Mutations at the interface between a minibinder and a SPOR domain-containing protein

The starting design is an 81-residue minibinder that lays its third helix against a helix and the following loop of its target, a SPOR domain-containing protein from a Bacteroidales bacterium. All structures and binding outcomes described here are computed rather than measured.

Target sequence: MKLIRLCSILLTACVLLSSCDAVRAMLGKPTSEDLEKLRLEQEAARQQAKLDSIAALQAEIDRIAAEQEAAAHKVSSRYYVAMGGFKVPENAVNYKDYLEKQGYDILAVRFKTGYDVLLTSGTDNYYEALRSMYKFMEYEKTCPYDIWIYDTKTAIHE

Starting binder sequence: GVRAAFERLRRKFAAFVREYRGRIDPADLAEAERAEGEVEAALRDPSVSVEEARRKYFRWLRAKVDIPEKLKIPQSELGLQ

Folding the sequences together gives this model.
């Protein structure tokens, strides 16, 4: 009788403590500390994956912006308003910088003759290019004497 | 300068006129020749300012370019550049 009561008290105390980490570890189950650690690790992994996703998106945005900038610096139109030959490359760079400060969009190209030429107002319509040349001649006090319509079909740029 | 650009382009224009005279509107040709004479006179006269000579040059350049435009032939296809 007394031994049975002592065993019952001890068994009841073990059952009441069985919700604790010591019993779970003895049964090979995750403890409450193991479960909290796992939850924190999963949350950290979710945050890292989110950061990686944001970084990947930013890298894609940067790549697209670089491709658009490279395309904007390409000779891609049939006709351009062309200015120069500049035999001294520094003179072409200086005039390009001046015109860009005035709001023009300028491409600098090397012609196969060895001269640098500035191109602006690219279009596939010859008469649109011509009107742009006339406007430039009228409004730009610095307009060079060598101004013409470059037809890129002649392929004399490098 | 302006003299070198003028002499180069007037030679090319003269060759174009020689080949296409029968298709060029005589009034347009007369205007281009008048403007050309004004550039030549301005370049010879030392009392003419750089800005005045420049203005006459671009007037001539426009008159010269307008002729192939009426023919609907881009200057690049005619070798006038």
């Amino acid at each position: 009788m007394k031994l049975i009561r002592l065993c019952s008290i001890l068994l009841t105390a073990c059952v009441l403590l069985s919700s604790c980490d010591a019993v779970r570890a003895m049964l090979g189950k995750p403890t409450s500390e193991d479960l909290e650690k796992l939850r924190l690790e999963q949350e950290a992994a979710r945050q890292q994956a989110k950061l990686d996703s944001i970084a990947a998106l930013q890298a894609e945005i940067d790549r697209i912006a670089a491709e658009q900038e490279a395309a904007a610096h390409k000779v891609s139109s049939r006709y351009y308003v062309a200015m120069g030959g500049f035999k001294v490359p520094e003179n072409a760079v200086n005039y390009k910088d001046y015109l860009e400060k005035q709001g023009y969009d300028i491409l600098a190209v090397r012609f196969k003759t060895g001269y640098d030429v500035l191109l602006t107002s690219g279009t596939d319509n010859y008469y649109e290019a011509l009107r742009s040349m006339y406007k430039f001649m009228e409004y730009e006090k610095t307009c060079p004497y060598d101004i013409w319509i470059y037809d890129t079909k002649t392929a004399i740029h490098e | 300068g302006v003299r070198a650009a003028f002499e180069r382009l007037r030679r090319k224009f003269a060759a174009f006129v020689r080949e296409y005279r029968g298709r060029i509107d005589p009034a347009d040709l007369a205007e281009a020749e008048r403007a050309e004479g004004e550039v030549e006179a301005a370049l010879r006269d030392p009392s003419v300012s750089v800005e005045e000579a420049r203005r006459k040059y671009f007037r001539w350049l426009r008159a010269k370019v307008d002729i192939p435009e009426k023919l609907k032939i881009p200057q690049s296809e005619l070798g006038l550049q």

On the binder's third helix, R54 and Y57 hydrogen bond to the backbone of the target loop spanning E140 to I147, while F58 and L61 cover target M137. Farther along, binder R62, V65 and D66 gather around target Y134. The binder's first helix places V2 against target Y145 and R8 in a salt bridge with target D146, and its C-terminal tail reaches target Y126 and D151. All mutations are in the binder, and each mutant is compared with the best design so far, called the reference.

D66E/E69A is predicted to bind much more tightly than the starting design. E66 keeps the hydrogen bond to target Y134 and, being one methylene longer, also packs against it. A69 retains contact with target Y127 but gives up L130. Better reach and the removal of a charge from a nonpolar patch may both contribute. This mutant becomes the reference.

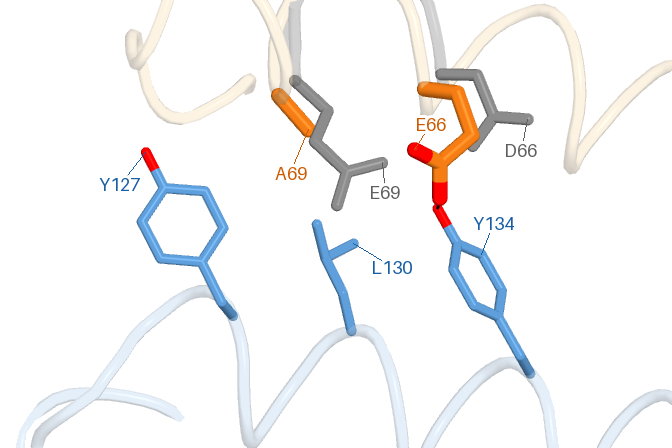
D66E and E69A are shown beside target Y127, L130 and Y134, with old side chains in gray, new ones in orange and target residues in blue. Here and below, any dashes link polar atoms that lie close in one sampled model; some don't hold up in repeat predictions, and the text doesn't count them.

Adding E7D/Y20H/L61K is predicted to improve binding. L61 only rested on target M137, whereas K61 also packs against I147 and hydrogen bonds to the backbone of Y145 and I147. Lysine suits such a site, offering a hydrocarbon stem for packing and an amine for backbone carbonyls. Positions 7 and 20 make no lasting target contact, so L61K is the likeliest contributor, though it is not tested alone. All three mutations are carried forward.

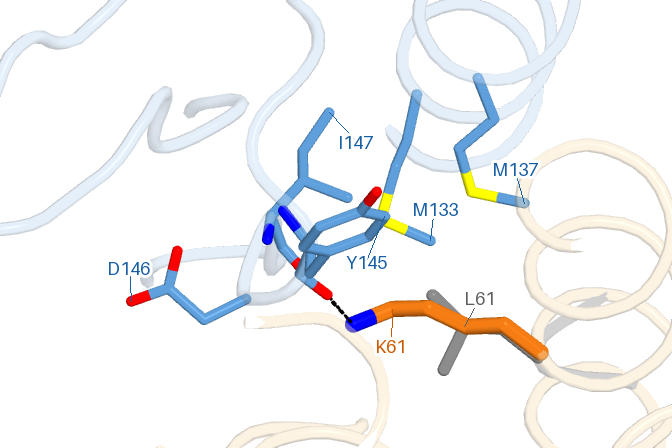
L61K is shown with target M133, M137, Y145, D146 and I147.

The G1Q/R62V mutant is predicted to bind more weakly. Position 1 only grazes target Y145 in either form. V62 still meets target Y134, as the arginine did, but binder V65 loses its packing on target M133. A short, branched side chain may seat the helix less well. The reference is unchanged.

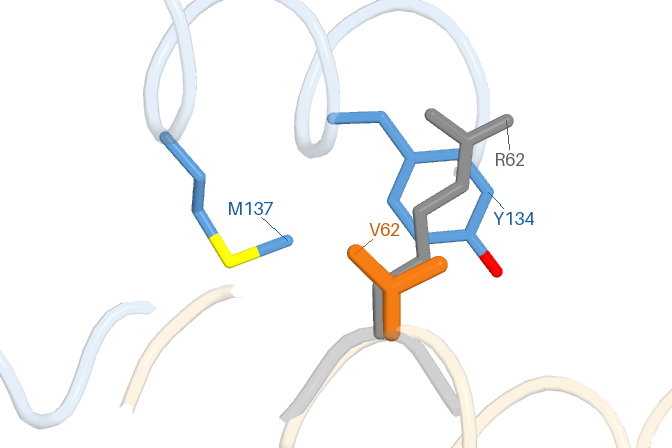
R62V is shown beside target Y134 and M137.

With E51D/K72G, the design is predicted to bind more tightly. Position 51 has no steady target partner, and position 72 only brushes target Y127 before and after. The gains appear in the tail: Q75 packs against target I149 and hydrogen bonds to its backbone, and S76 recovers a hydrogen bond to target D151 seen in the starting design. Glycine's flexibility may let the tail settle. Both mutations join the reference.

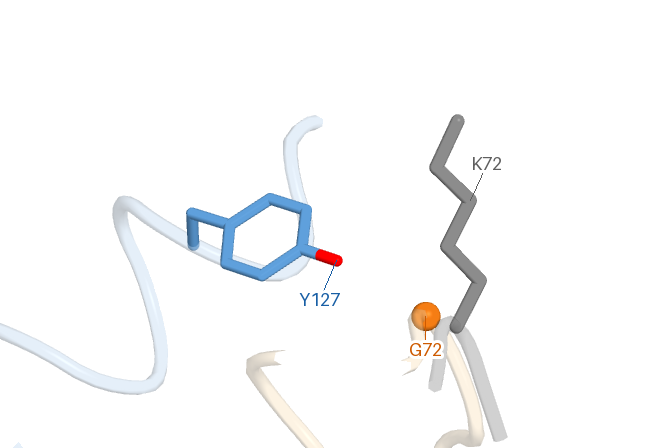
K72G is shown next to target Y127.

P74I/S76K is predicted to impair binding. I74 keeps proline's contact with target Y126 and adds Y79, but K76 abandons the hydrogen bond to target D151 despite their opposite charges. Binder Q75 also lets go of target Y126 and I149. New packing by binder E77 on target W148 and binder L80 on target F111 apparently fails to compensate, and the pair is dropped.

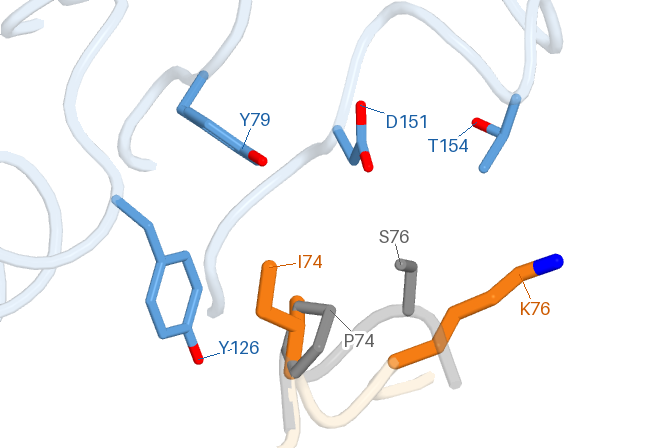
P74I and S76K are shown with target Y79, Y126, D151 and T154.

The K61N/L80R mutant is predicted to bind far more weakly and is set aside. N61 still touches target M137 but loses I147 and the backbone hydrogen bonds, probably because it is too short. R80, replacing an unengaged leucine, gains a salt bridge to target D146 and packing on G85 and W148. Meanwhile, binder A5 leaves target Y145, Q81 leaves target W148, and S76 loses its hydrogen bond. A new salt bridge need not repay such losses.

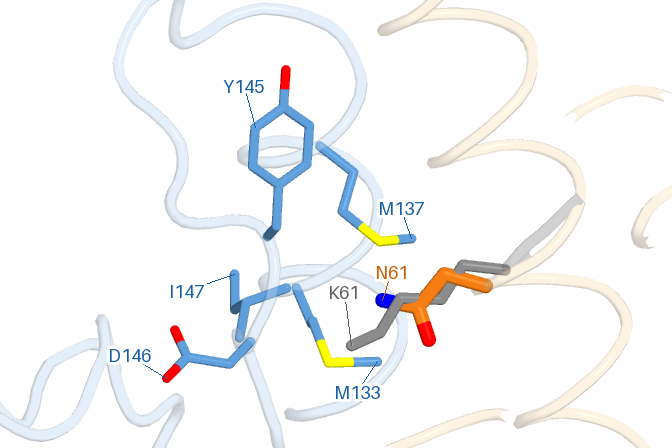
K61N is shown among target M133, M137, Y145, D146 and I147.

V2F/R54A is predicted to impair binding severely and is not kept. No reliable bound arrangement emerges, so only the old contacts offer clues. V2 lay against target Y145, and R54 hydrogen bonded to the backbone of target E140, K141 and C143. An alanine side chain cannot supply those bonds, although crowding by phenylalanine could also matter.

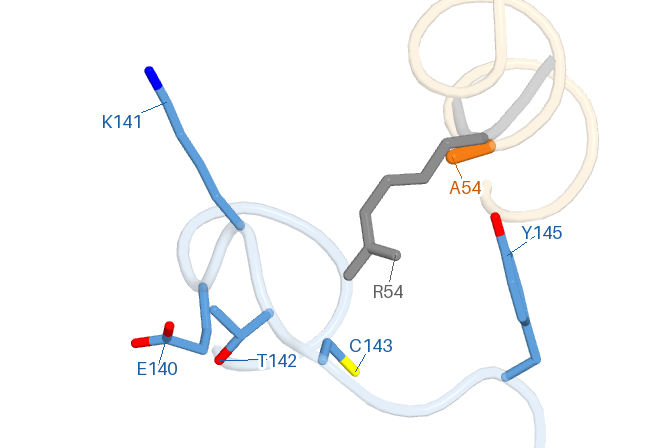
R54A is overlaid on the reference pose beside target E140 to C143 and Y145.

V2I/R54K/K61E is also predicted to bind much more weakly, with no dependable placement on the target, and is discarded. V2I is conservative, while lysine at 54 keeps the charge but lacks arginine's broad array of hydrogen bond donors. Glutamate at 61 cannot donate to the backbone carbonyls of target Y145 and I147. Either of the latter changes could loosen the hold on the loop.

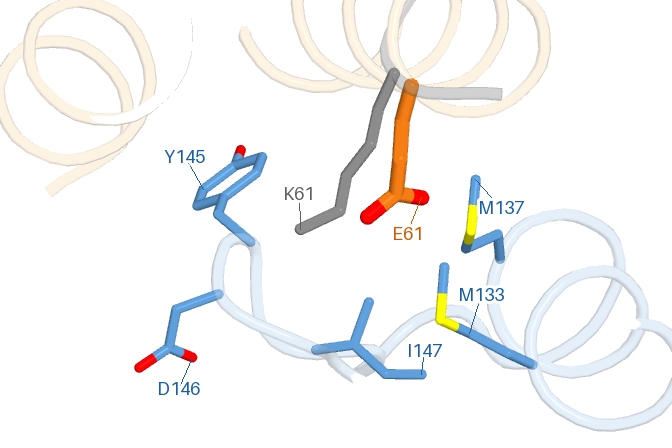
K61E is overlaid on the reference pose near target M137, Y145, D146 and I147.

Combining R54W/A69Y is predicted to impair binding greatly. The complex is too uncertain to assign new contacts. Tryptophan is unlikely to reproduce arginine's bonds to the target loop, and tyrosine adds bulk where A69 sat close enough for a backbone hydrogen bond with target Y127. Neither mutation is retained.

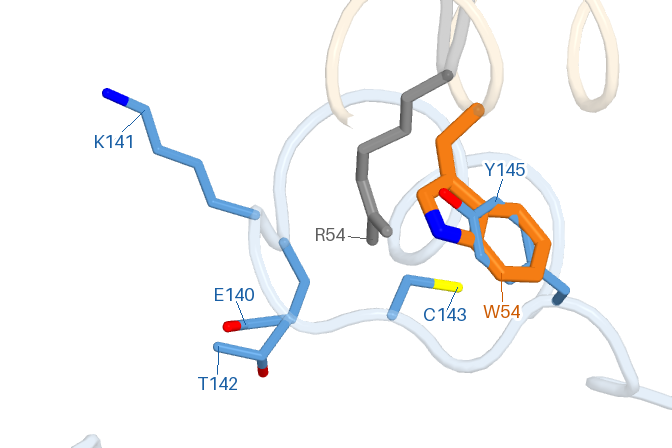
R54W is placed on the reference pose with target E140 to C143 and Y145.

The R54L/Y57E/R62Y mutant is predicted to bind far more weakly and likewise lacks a trustworthy pose. It removes the donors at 54, the tyrosine that both packed on target Y145 and bonded to its backbone, and the arginine lying against target Y134. Stripping hydrogen bonds from the loop is a plausible cause, but the effects cannot be separated. The reference stands.

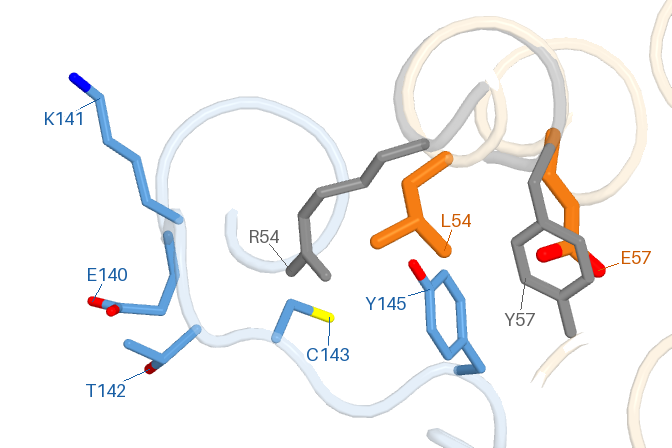
R54L and Y57E are overlaid on the reference pose beside target E140 to C143 and Y145.

F58V/Q81V is predicted to impair binding sharply and is rejected. In the reference, F58 nestles among target M137, C143, P144 and Y145, while Q81 leans on target W148. The mutant cannot be placed with confidence, but valine probably fills too little of the space held by the ring.

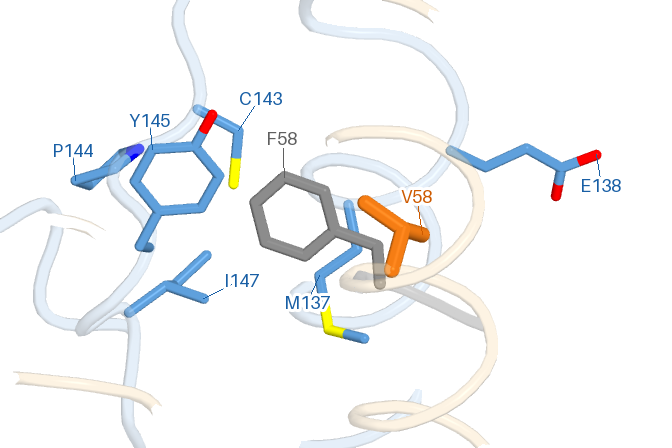
F58V is placed on the reference pose among target M137, C143, P144 and Y145.

With Y57R/F58Y, the design is predicted to bind much more weakly, and its bound geometry is unresolved. Arginine replaces the aromatic partner of target Y145, and tyrosine introduces a hydroxyl into the site beside target M137 and C143. This mutant alone cannot show which change is more costly, and it is not adopted.

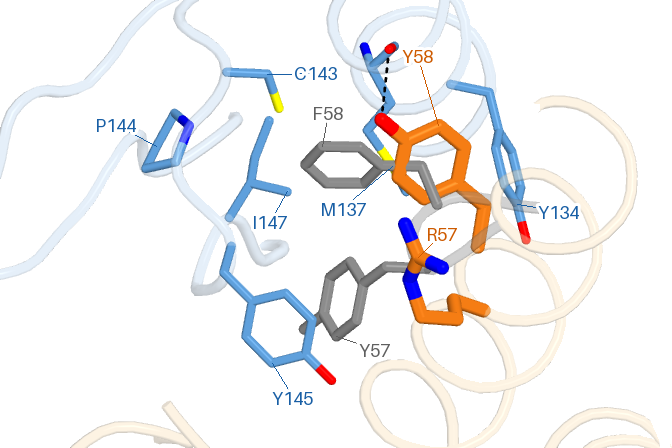
Y57R and F58Y are shown with target M137, C143, P144 and Y145.

The tail mutant S76D/Q81K is predicted to bind more weakly and is dropped. D76 loses serine's hydrogen bond to target D151, where like charges may repel, and K81 loses glutamine's packing on target W148. Binder L80 takes over the W148 contact, but A5, V65 and P74 slip from target Y145, Y134 and Y126, respectively.

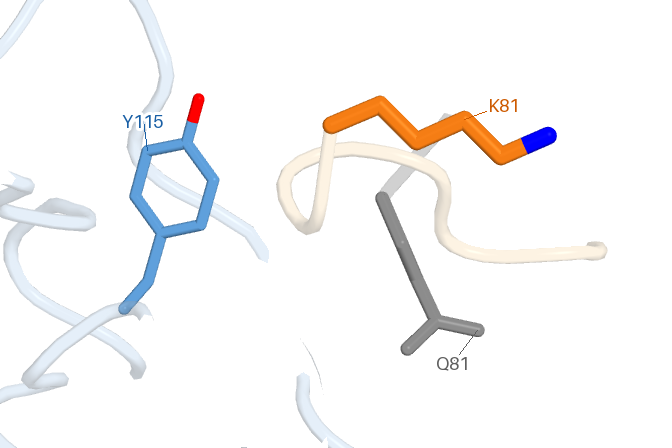
Q81K is shown with target Y115, with the earlier binder overlaid on the mutant's pose.

F58Y/P74L is predicted to leave binding about the same, so the reference is retained. Y58 still packs on target M137, C143 and Y145 and adds hydrogen bonds to the backbone of C143 and P144. L74 touches target Y79 and Y126, as I74 did. Tolerance of this pair suggests that Y57R and S76K were the more damaging partners of F58Y and P74I earlier.

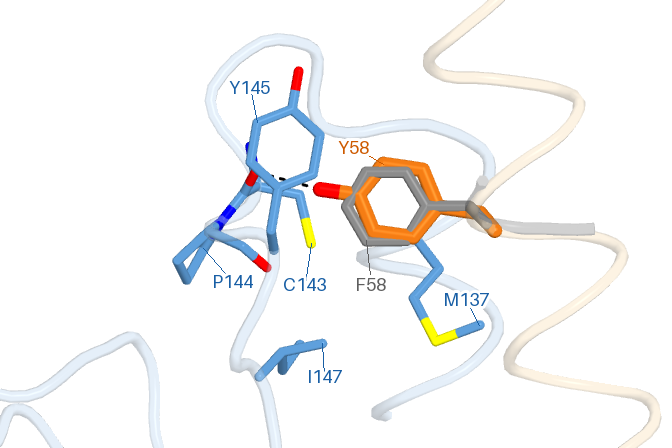
F58Y is shown among target M137, C143, P144, Y145 and I147.

F58L/G72L/L80D is predicted to impair binding strongly and is not carried forward. L58 keeps most of phenylalanine's partners but loses target P144, while positions 72 and 80 still make little or no contact. Binder Y57 loses its backbone hydrogen bond, and V65 shifts from target M133 and Y134 to L130. Despite gains that include a salt bridge from binder R62 to target E138, the helix seems less well seated, perhaps through loss of the ring or of glycine's flexibility.

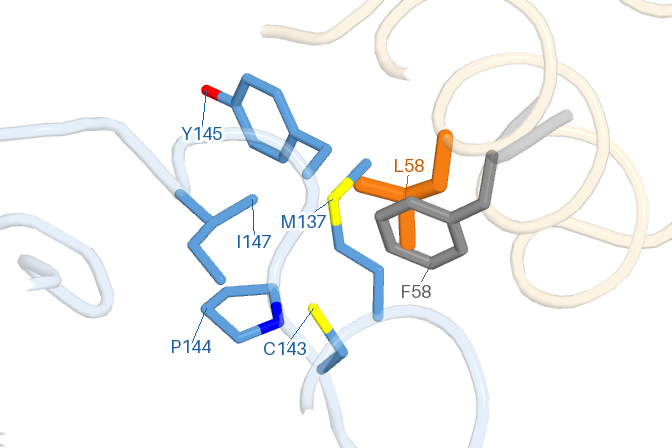
F58L is shown with target M137, C143, P144, Y145 and I147.

The E66R/I73L/S76M mutant is predicted to bind more weakly. R66 only skims target Y134, which glutamate held by a hydrogen bond and packing, and M76 no longer engages target D151. Position 73 stays peripheral. Binder R62 gains contacts with target M137 and E138, but P74 leaves target Y126 and Q75 leaves target I149. The lost hydrogen bonds probably outweigh the gains, and the reference stays.

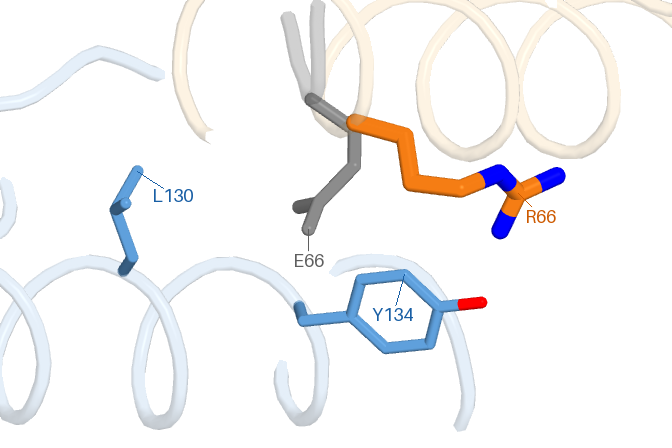
E66R is shown beside target L130 and Y134.

A5S/F58I/K61A is predicted to bind far more weakly, yields no credible complex and is discarded. Serine adds polarity where A5 met target Y145. Isoleucine lacks the flat ring of F58, and alanine at 61 removes lysine's bonds to the target loop. Shrinking both of these partners of target M137 may hollow out the center of the interface.

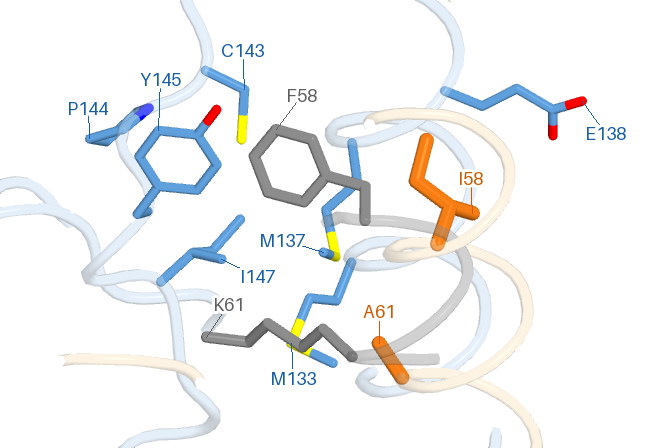
F58I and K61A are shown with target M137, C143, P144, Y145 and I147.

Together, A5S/R62Y are predicted to impair binding severely and are not kept. A5 and R62 packed against target Y145 and Y134, respectively, but the mutant has no well-defined pose, and these modest contacts do not explain so large an effect.

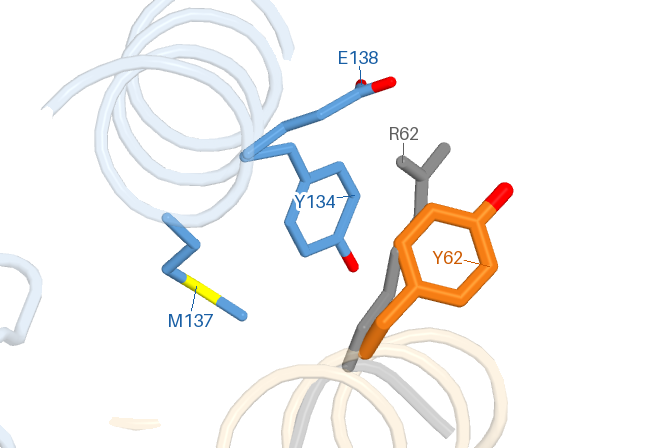
R62Y is overlaid on the reference pose near target Y134, M137 and E138.

G1D/A69L is predicted to bind more weakly and is rejected. D1 makes only glancing contact with target Y145. L69 trades the backbone hydrogen bond with target Y127 for packing on Y126 and Y127, while binder F58 loses target P144 and V65 loses target M133 and Y134. The larger side chain may prop the helix away from the surface.

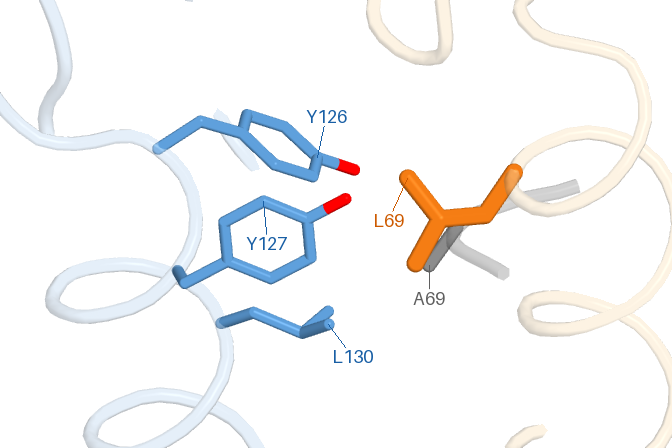
A69L is shown beside target Y126, Y127 and L130.

The best design overall carries E7D/Y20H/E51D/L61K/D66E/E69A/K72G and is predicted to bind much more tightly than the starting design, with a confidently modelled interface.

Final binder sequence: GVRAAFDRLRRKFAAFVREHRGRIDPADLAEAERAEGEVEAALRDPSVSVDEARRKYFRWKRAKVEIPAKLGIPQSELGLQ

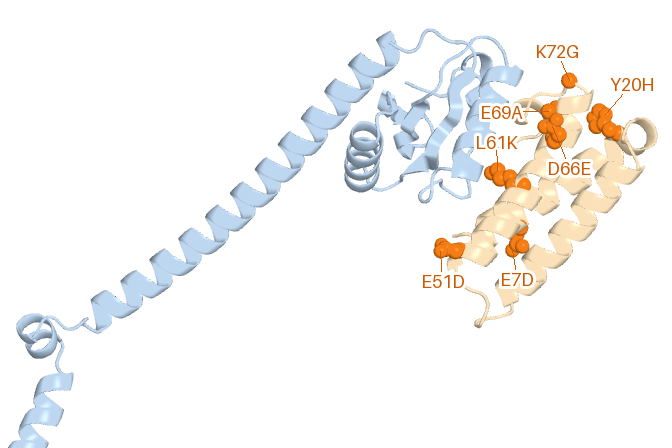
The final complex is shown with the target in pale blue, the binder in pale orange and side chains that differ from the start as orange spheres.

Because mutations were always made in groups, preferences at single positions remain inferences. The predictions favor a binder that donates hydrogen bonds to the backbone of the target's E140 to I147 loop, using arginine at 54, tyrosine at 57 and lysine at 61. Beside these, position 58 is best served by an aromatic ring, phenylalanine or tyrosine, against target M137, C143 and Y145, with the small nonpolar V2 and A5 also supporting target Y145. Along the target helix, they favor binder R62, V65 and E66 around target Y134, and a compact alanine at 69. In the tail they favor glycine at 72, glutamine at 75 against target I149 and serine at 76 bonded to target D151.

The predictions disfavor mutants that replace R54, even with lysine, put a charge at 57 or an aliphatic residue at 58, or make 61 short or acidic. The same holds for replacing R62 or S76, reversing the charge at 66 and adding bulk at 69. Extra contacts at the edges are not expected to help when they come at the cost of the loop hydrogen bonds or the central helix packing.